The starting design was a nanobody set against a largely helical face of NrdR, a bacterial transcriptional repressor, which it met with both its loops and its framework. Every structure and every effect on binding described here was computed, not measured.

Target sequence: MNCPVVKKDGRREPFDRGKILAGLKKACEKRPVSMERLEEVVGEIEASLQDRTEKEIPSSEVGEAIMRKLHDLDPVAYVRFASVYREFKDVNQFMDELKGFLTEKKKE

Starting nanobody: EVQLQASGGGLVQAGGSLRLSCAASRSISDLIVIGWYRQAPGKQRELVASIFKGGSTNYPDSVKGRFAISRDNAENTVYLQMNSLKPEDTAVYYCNTLDSKLEDFWGQGTQVTVSS

Structure prediction before any mutation:
């Protein structure tokens, strides 16, 4: 995949499949999710982003694609990933943000 | 430091129903997410239902429409209502939770056996 990822501050970095897999492995540490399944999920995310005609991928889209997959894979892994991805200081703030994300996913 | 106890398993004929209970040693209103998992012999443990603190639920396609997770904060218990049971639902069922410190805890399992 040659499409760069654009961060919130406008900086660009190359799409890094290995970084996604590493994050998934960390979130799924000690969870009943096989390495084979994680590799499949990375491929599904990559394929969904490759279908775009746009030259750039917002980093928020990558993060949200990961969270949508984790939500279906394992809810504990999902929360662990979201906590690192969003850098929460407060459990209540974290839960409020999860409610917003979960409500948006439910509409789909 | 959350102790979970799953119960309500048993033998049931195909097409039947069971309700599993997961009782917690502390208030379930403080838990971020509670999930039901199952493990059949020779298979990997798999998620069958989850409920988040905010009330949202999720199910894999294999059980969607047949299983319903719910919580009762007054009884400090999460339930799994299993309807239209099939022999392939035979497994040990476990509940699992994540607390506010992001530590997960498993309960003891309860056996569900669905005969044809």
């Amino acid at each position: 995949m040659n499409c760069p990822v654009v961060k919130k501050d406008g900086r660009r970095e190359p799409f890094d499949r290995g970084k996604i897999l590493a994050g998934l492995k960390k979130a799924c540490e000690k969870r009943p999710v096989s390495m084979e399944r994680l590799e499949e999920v990375v491929g599904e995310i990559e394929a969904s982003l490759q279908d775009r005609t746009e030259k750039e991928i917002p980093s928020s889209e990558v993060g949200e694609a990961i969270m949508r997959k984790l939500h279906d894979l394992d809810p504990v892994a999902y929360v662990r990933f979201a906590s690192v991805y969003r850098e929460f200081k407060d459990v209540n703030q974290f839960m409020d943000e999860l409610k917003g994300f979960l409500t948006e996913k439910k509409k789909e | 430091e959350v102790q979970l106890q799953a119960s309500g398993g048993g033998l049931v004929q195909a097409g039947g129903s069971l309700r599993l209970s997961c009782a917690a040693s502390r208030s379930i209103s403080d838990l971020i997410v509670i999930g039901w998992y199952r493990q059949a012999p020779g298979k990997q443990r798999e998620l069958v239902a989850s409920i988040f603190k905010g009330g949202s639920t999720n199910y894999p396609d294999s059980v969607k429409g047949r299983f319903a997770i719910s919580r009762d904060n007054a009884e400090n218990t999460v339930y799994l209502q299993m309807n239209s049971l099939k022999p392939e639902d035979t497994a040990v069922y476990y509940c699992n939770t994540l607390d506010s410190k992001l530590e997960d805890f498993w309960g003891q399992g309860t056996q569900v056996t669905v005969s044809s």

Residues are numbered sequentially along each chain, not by an antibody scheme. The target's P75 sat among the binder's V33, L47, S50 and F52. Nearby, the binder's I32 lay against the target's V79 and M95, and the binder's L98 against V76 and V79. The target's R31 anchored a polar network, hydrogen bonding with the binder's Y37 and N96 and forming a salt bridge with its D104, which also paired with the target's R80. Each candidate was compared with the working design, the best one up to that point.

The first candidate was F52->P, in CDR2, where the phenylalanine rested on the target's H71, P75 and Y78. It was predicted to bind worse. Proline touched the target's L102 instead, and the binder's N58 lost contact with H71. The small ring probably could not cover the same surface, and the edit was dropped.

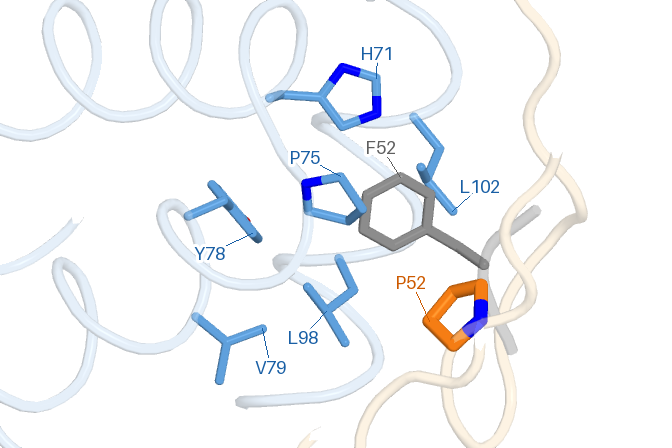
F52->P near the target's H71, P75, Y78 and L102, with the old side chain in gray, the new one in orange and target residues in blue. Throughout, dashed lines are the polar contacts of just the one model drawn; the discussion ignores those that don't recur across predictions.

Next came N58->D + L102->Y. The binder's N58, in CDR2, lay against the target's H71, while its L102, in CDR3, only grazed V79, R80 and S83. Predicted affinity was far lower, and the complex had no reliable pose. A new negative charge near the target's D72 may have been unwelcome, but the bulkier tyrosine could also have been responsible.

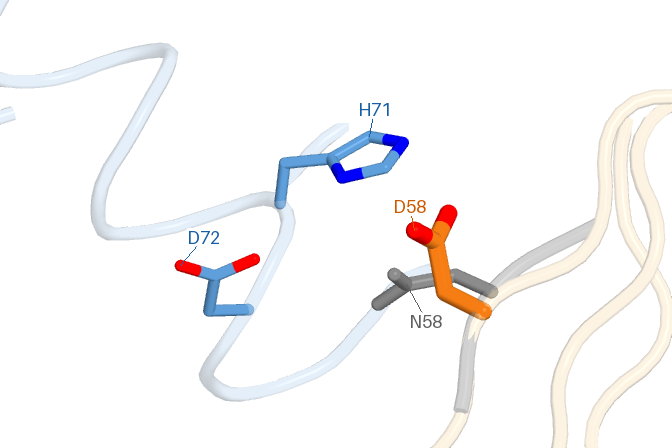
N58->D beside the target's H71 and D72.

S50->P + N96->Q changed a CDR2 serine touching the target's P75 and a CDR3 asparagine hydrogen bonded to its R31. The pair was predicted to be very harmful, leaving the nanobody's placement uncertain. Proline can disrupt a strand, and glutamine carries its amide farther out than asparagine, so either edit might explain the loss.

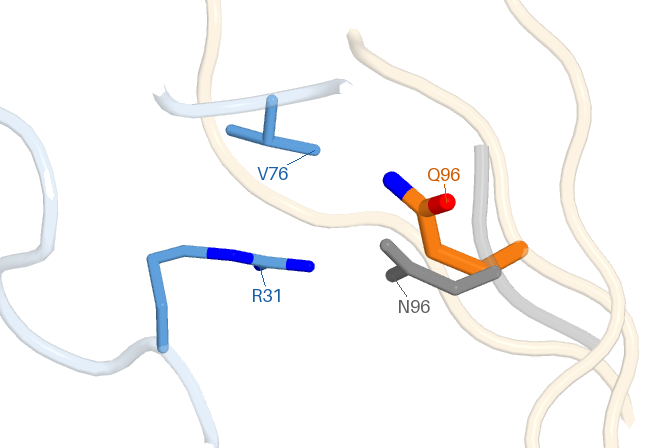
N96->Q with the target's R31 and V76.

V33->D replaced a CDR1 valine that sat against the target's P75. This candidate was predicted to bind much worse, and no dependable binding arrangement emerged. The likely problem was burying a charge against a nonpolar ring, which costs aspartate its surrounding water and offers little in return.

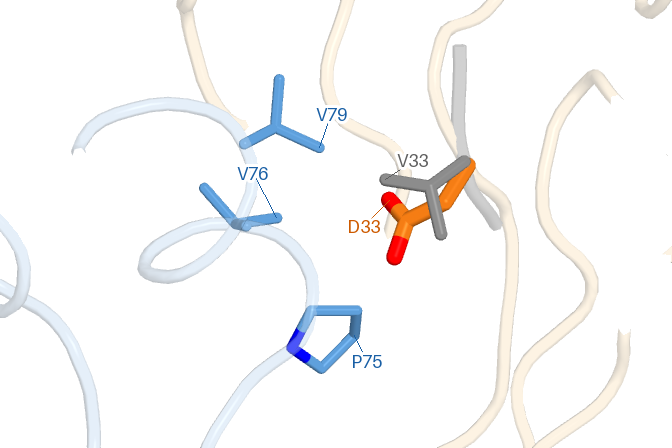
V33->D, laid onto the earlier design's pose, near the target's P75, V76 and V79.

N96->I altered only the asparagine that hydrogen bonded to the target's R31. Predicted affinity fell sharply, again without a trustworthy pose. Isoleucine's side chain cannot accept a hydrogen bond, so it probably left the arginine short of a partner, and its branched shape may have fitted poorly too.

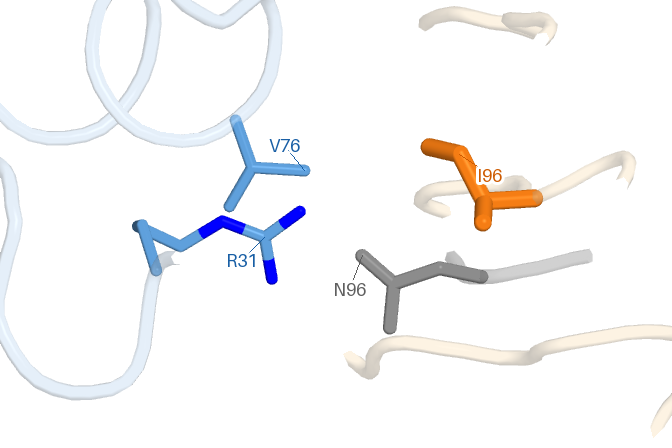
N96->I next to the target's R31 and V76.

F52->E put an acid in place of the ring lying on the target's H71, P75 and Y78. The edit was predicted to be harmful. Glutamate made a hydrogen bond to H71, and the binder's L102 gained a backbone hydrogen bond to the target's R80, but position 52 no longer pressed on P75 or Y78. The polar gains apparently did not repay the lost nonpolar contact.

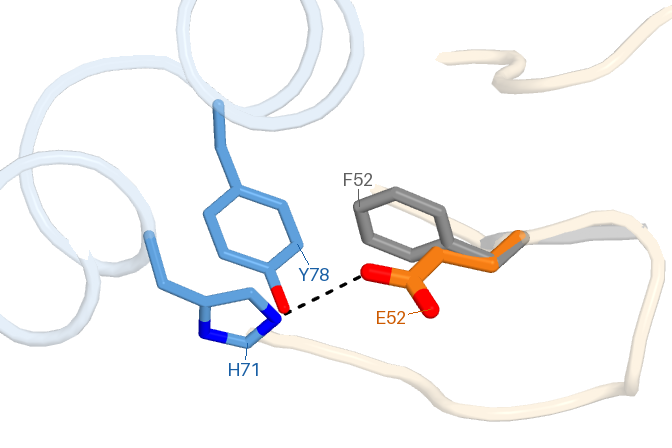
F52->E with the target's H71 and Y78, the old binder laid onto the new pose.

L102->G removed the binder side chain that brushed the target's V79, R80 and S83. It was predicted to be harmless, though no improvement, and was not kept. Glycine stayed marginally in touch with R80, while the binder's F52 picked up the target's L98. This leucine side chain seemed to contribute little.

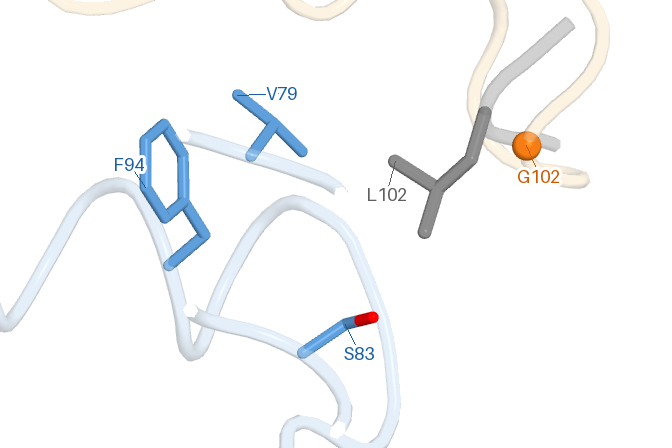
The binder's L102->G near the target's V79, S83 and F94.

With F52->M, a flexible nonpolar chain replaced the ring contacting the target's H71, P75 and Y78. Predicted affinity was about the same, so phenylalanine stayed. Methionine held on to Y78 alone, suggesting that a long hydrophobic side chain could stand in for the ring without reproducing all its contacts.

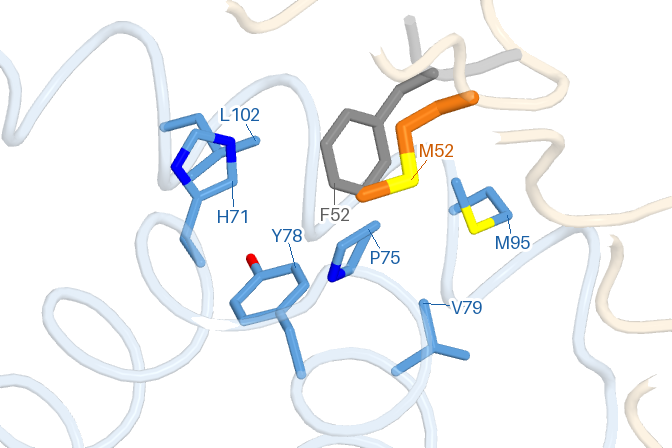
F52->M among the target's H71, P75, Y78, V79 and M95.

F52->L + N58->L changed two CDR2 residues that shared the target's H71, the phenylalanine also reaching P75 and Y78. The candidate was predicted to bind far worse, and its pose could not be assigned with confidence. Leucine may have been the wrong shape at 52 or too nonpolar at 58; the pairing could not separate the two. The starting sequence remained the working design.

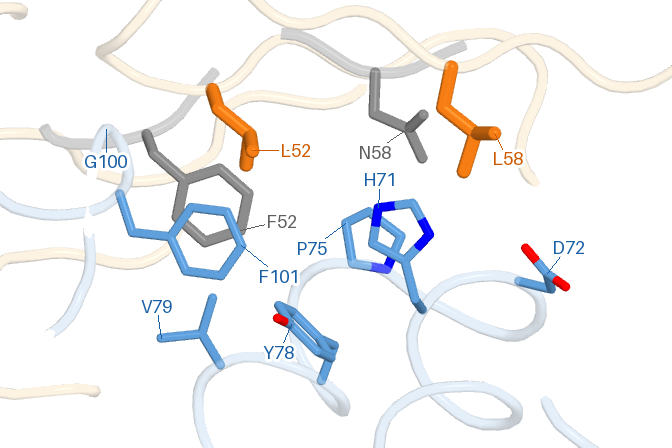
F52->L + N58->L with the target's H71, D72, P75, Y78 and V79.

K53->I swapped out a CDR2 lysine that made only glancing contact with the target's N92 and M95. Predicted affinity was higher, and this became the working design. Isoleucine settled against the target's K99, and the binder's N58 gained a hydrogen bond to D72. A nonpolar side chain plausibly suited the hydrocarbon stem of K99, and the edit also removed a positive charge from its neighborhood.

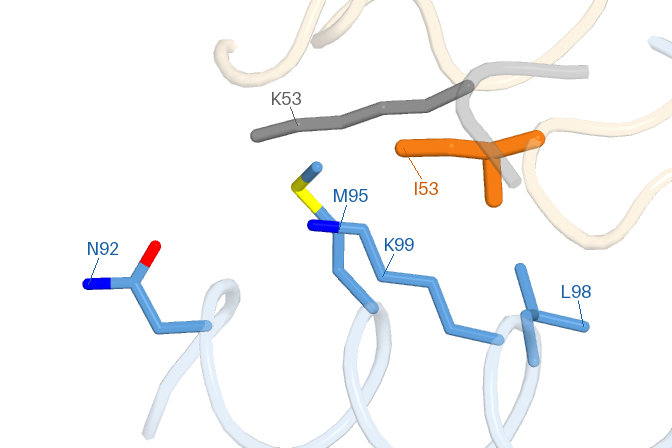
K53->I beside the target's N92, M95, L98 and K99.

On that background came F52->P + G54->P. The phenylalanine now lay on the target's H71, P75, Y78 and V79, while the glycine skimmed its K99, L102 and T103. Together the edits were predicted to be severely harmful. The pose shifted, neither proline kept a stable hold on the target, and the bond from the binder's N58 to D72 disappeared. Proline at 52 had already been unfavorable alone, and a second one may have further distorted the loop.

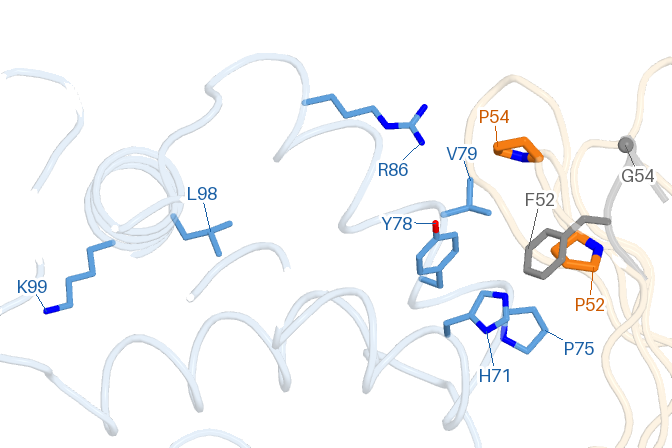
F52->P + G54->P near the target's H71, P75, Y78, V79, L98 and K99.

N96->D + E103->H edited CDR3, where the asparagine hydrogen bonded to the target's R31 and the glutamate lightly touched its R80. This candidate was predicted to bind worse and was set aside. Aspartate formed a salt bridge with R31, but histidine found no lasting partner, and the binder's W106 came off the target's P32. Either edit could have carried the cost, and a new salt bridge was not enough to make the pair favorable.

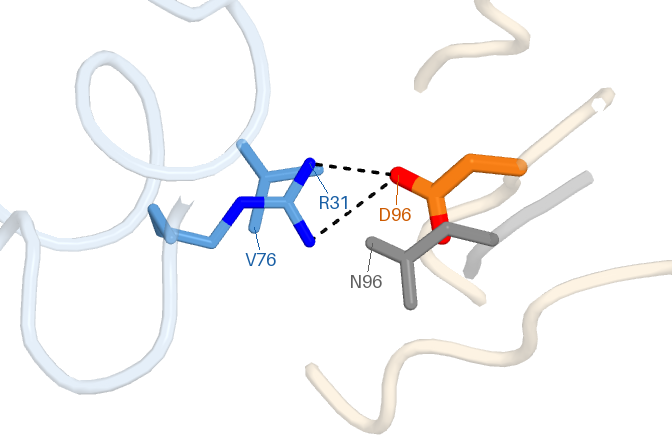
N96->D facing the target's R31 and V76.

F52->Y + S56->H changed the ring on the target's H71, P75, Y78 and V79, along with a CDR2 serine touching the target's L102. The combination was predicted to be helpful, and both edits entered the working design. Tyrosine lay on the target's P75, Y78, V79 and L98, and histidine kept the contact with its L102. The binder's I32 also reached F94, and its I53 reached M95. Fuller coverage of this hydrophobic surface was the likely benefit, though neither edit was tested alone.

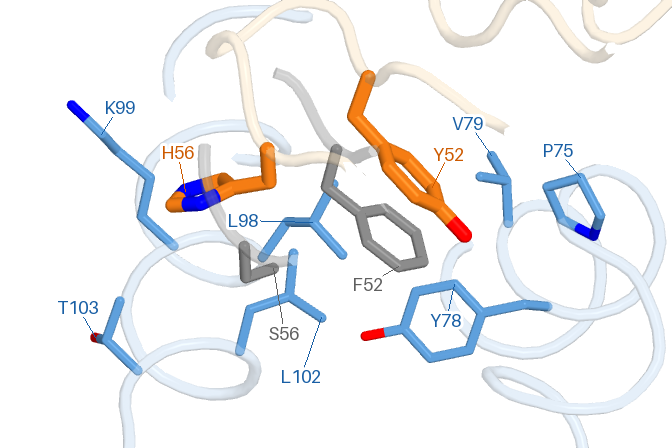
F52->Y + S56->H against the target's P75, Y78, V79, L98 and L102.

Y52->V + L98->T shrank two binder residues: the tyrosine on the target's P75, Y78, V79 and L98, and the CDR3 leucine on its V76 and V79. Predicted affinity was much lower, with no convincing pose. Both edits took nonpolar bulk away from around V79, which probably hollowed out the interface, but their separate effects were unknown.

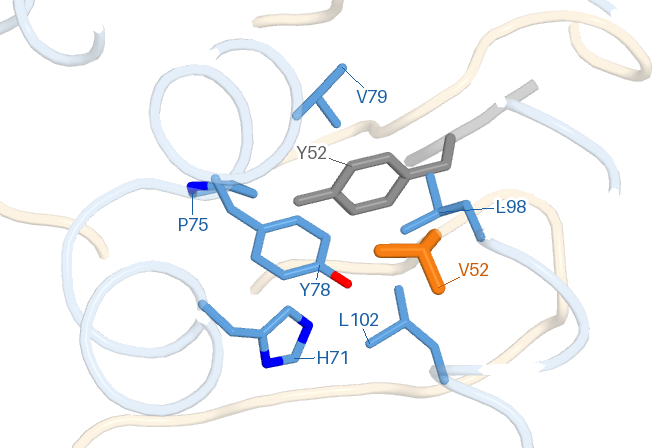
Y52->V with the target's H71, P75, Y78, V79 and L98.

I32->R placed a positive charge in CDR1, where isoleucine touched the target's V79 and F94. It was predicted to bind worse and was not kept. Arginine retained both contacts, and the binder's V33 and I53 even gained some, on V76 and V79 and on V91 respectively. However, the binder's N58 lost its hold on the target's H71, including a hydrogen bond to the backbone, and W106 left P32. Accommodating a long, charged side chain on this nonpolar patch may have loosened contacts elsewhere.

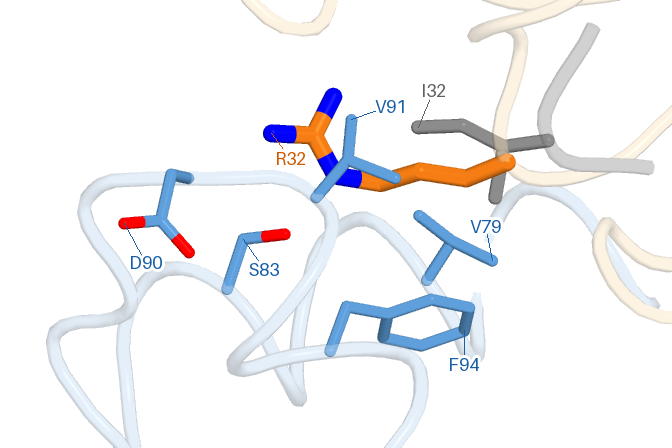
I32->R near the target's V79, S83, D90, V91 and F94.

I32->Y put an aromatic ring in place of the same isoleucine on the target's V79 and F94. Predicted affinity was higher, and the edit was carried forward. Tyrosine kept those contacts and extended to F88, D90 and V91, while the binder's Y52 gained F94 and its I53 gained V91 and F94. The broad ring seemed to fill the patch more fully than isoleucine, without bringing arginine's charge.

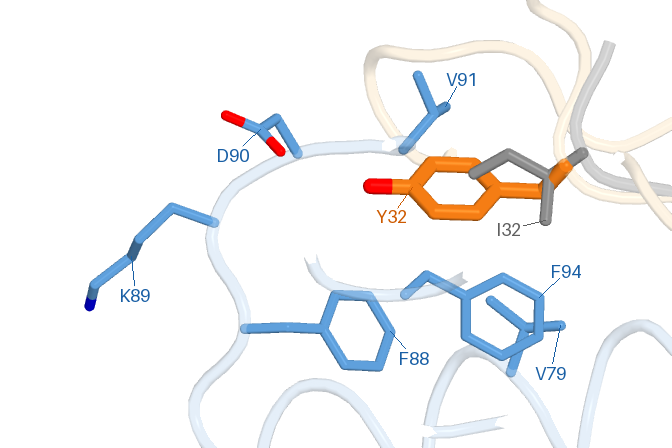
I32->Y among the target's V79, F88, D90, V91 and F94.

That candidate was the best overall. It carried I32->Y + F52->Y + K53->I + S56->H, had a confidently modelled interface, and was predicted to bind far better than the start.

Final nanobody: EVQLQASGGGLVQAGGSLRLSCAASRSISDLYVIGWYRQAPGKQRELVASIYIGGHTNYPDSVKGRFAISRDNAENTVYLQMNSLKPEDTAVYYCNTLDSKLEDFWGQGTQVTVSS

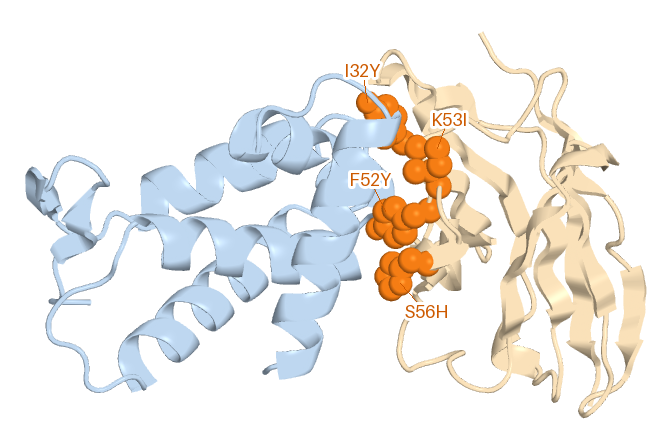
The final complex, with the target in pale blue, the binder in pale orange and the side chains that differ from the start as orange spheres.

For this target, the predictions favored broad, uncharged coverage of the surface running from its P75, Y78 and V79 to its F88, V91, F94, M95 and L98. On the binder, that meant tyrosine at 32, an aromatic ring at 52 (methionine was tolerated) and isoleucine at 53. The best design also kept a nonpolar V33 against the target's P75 and a leucine at 98 against V76 and V79, whereas the side chain at binder position 102 appeared dispensable.

Around that core, the predictions favored matched polar partners. The binder's Y37, N96 and D104 engaged the target's R31, with Y37 also bonding to D74 and D104 to R80. The binder's H56 and N58 hydrogen bonded to the target's H71, and N58 to D72 as well. Every candidate that replaced N58 or N96 had lower predicted affinity, although only N96->I was tested alone. The changes to avoid, by these predictions, were arginine at 32, aspartate at 33, glutamate or proline at 52, and a nonpolar residue in place of the hydrogen bond partner at 96.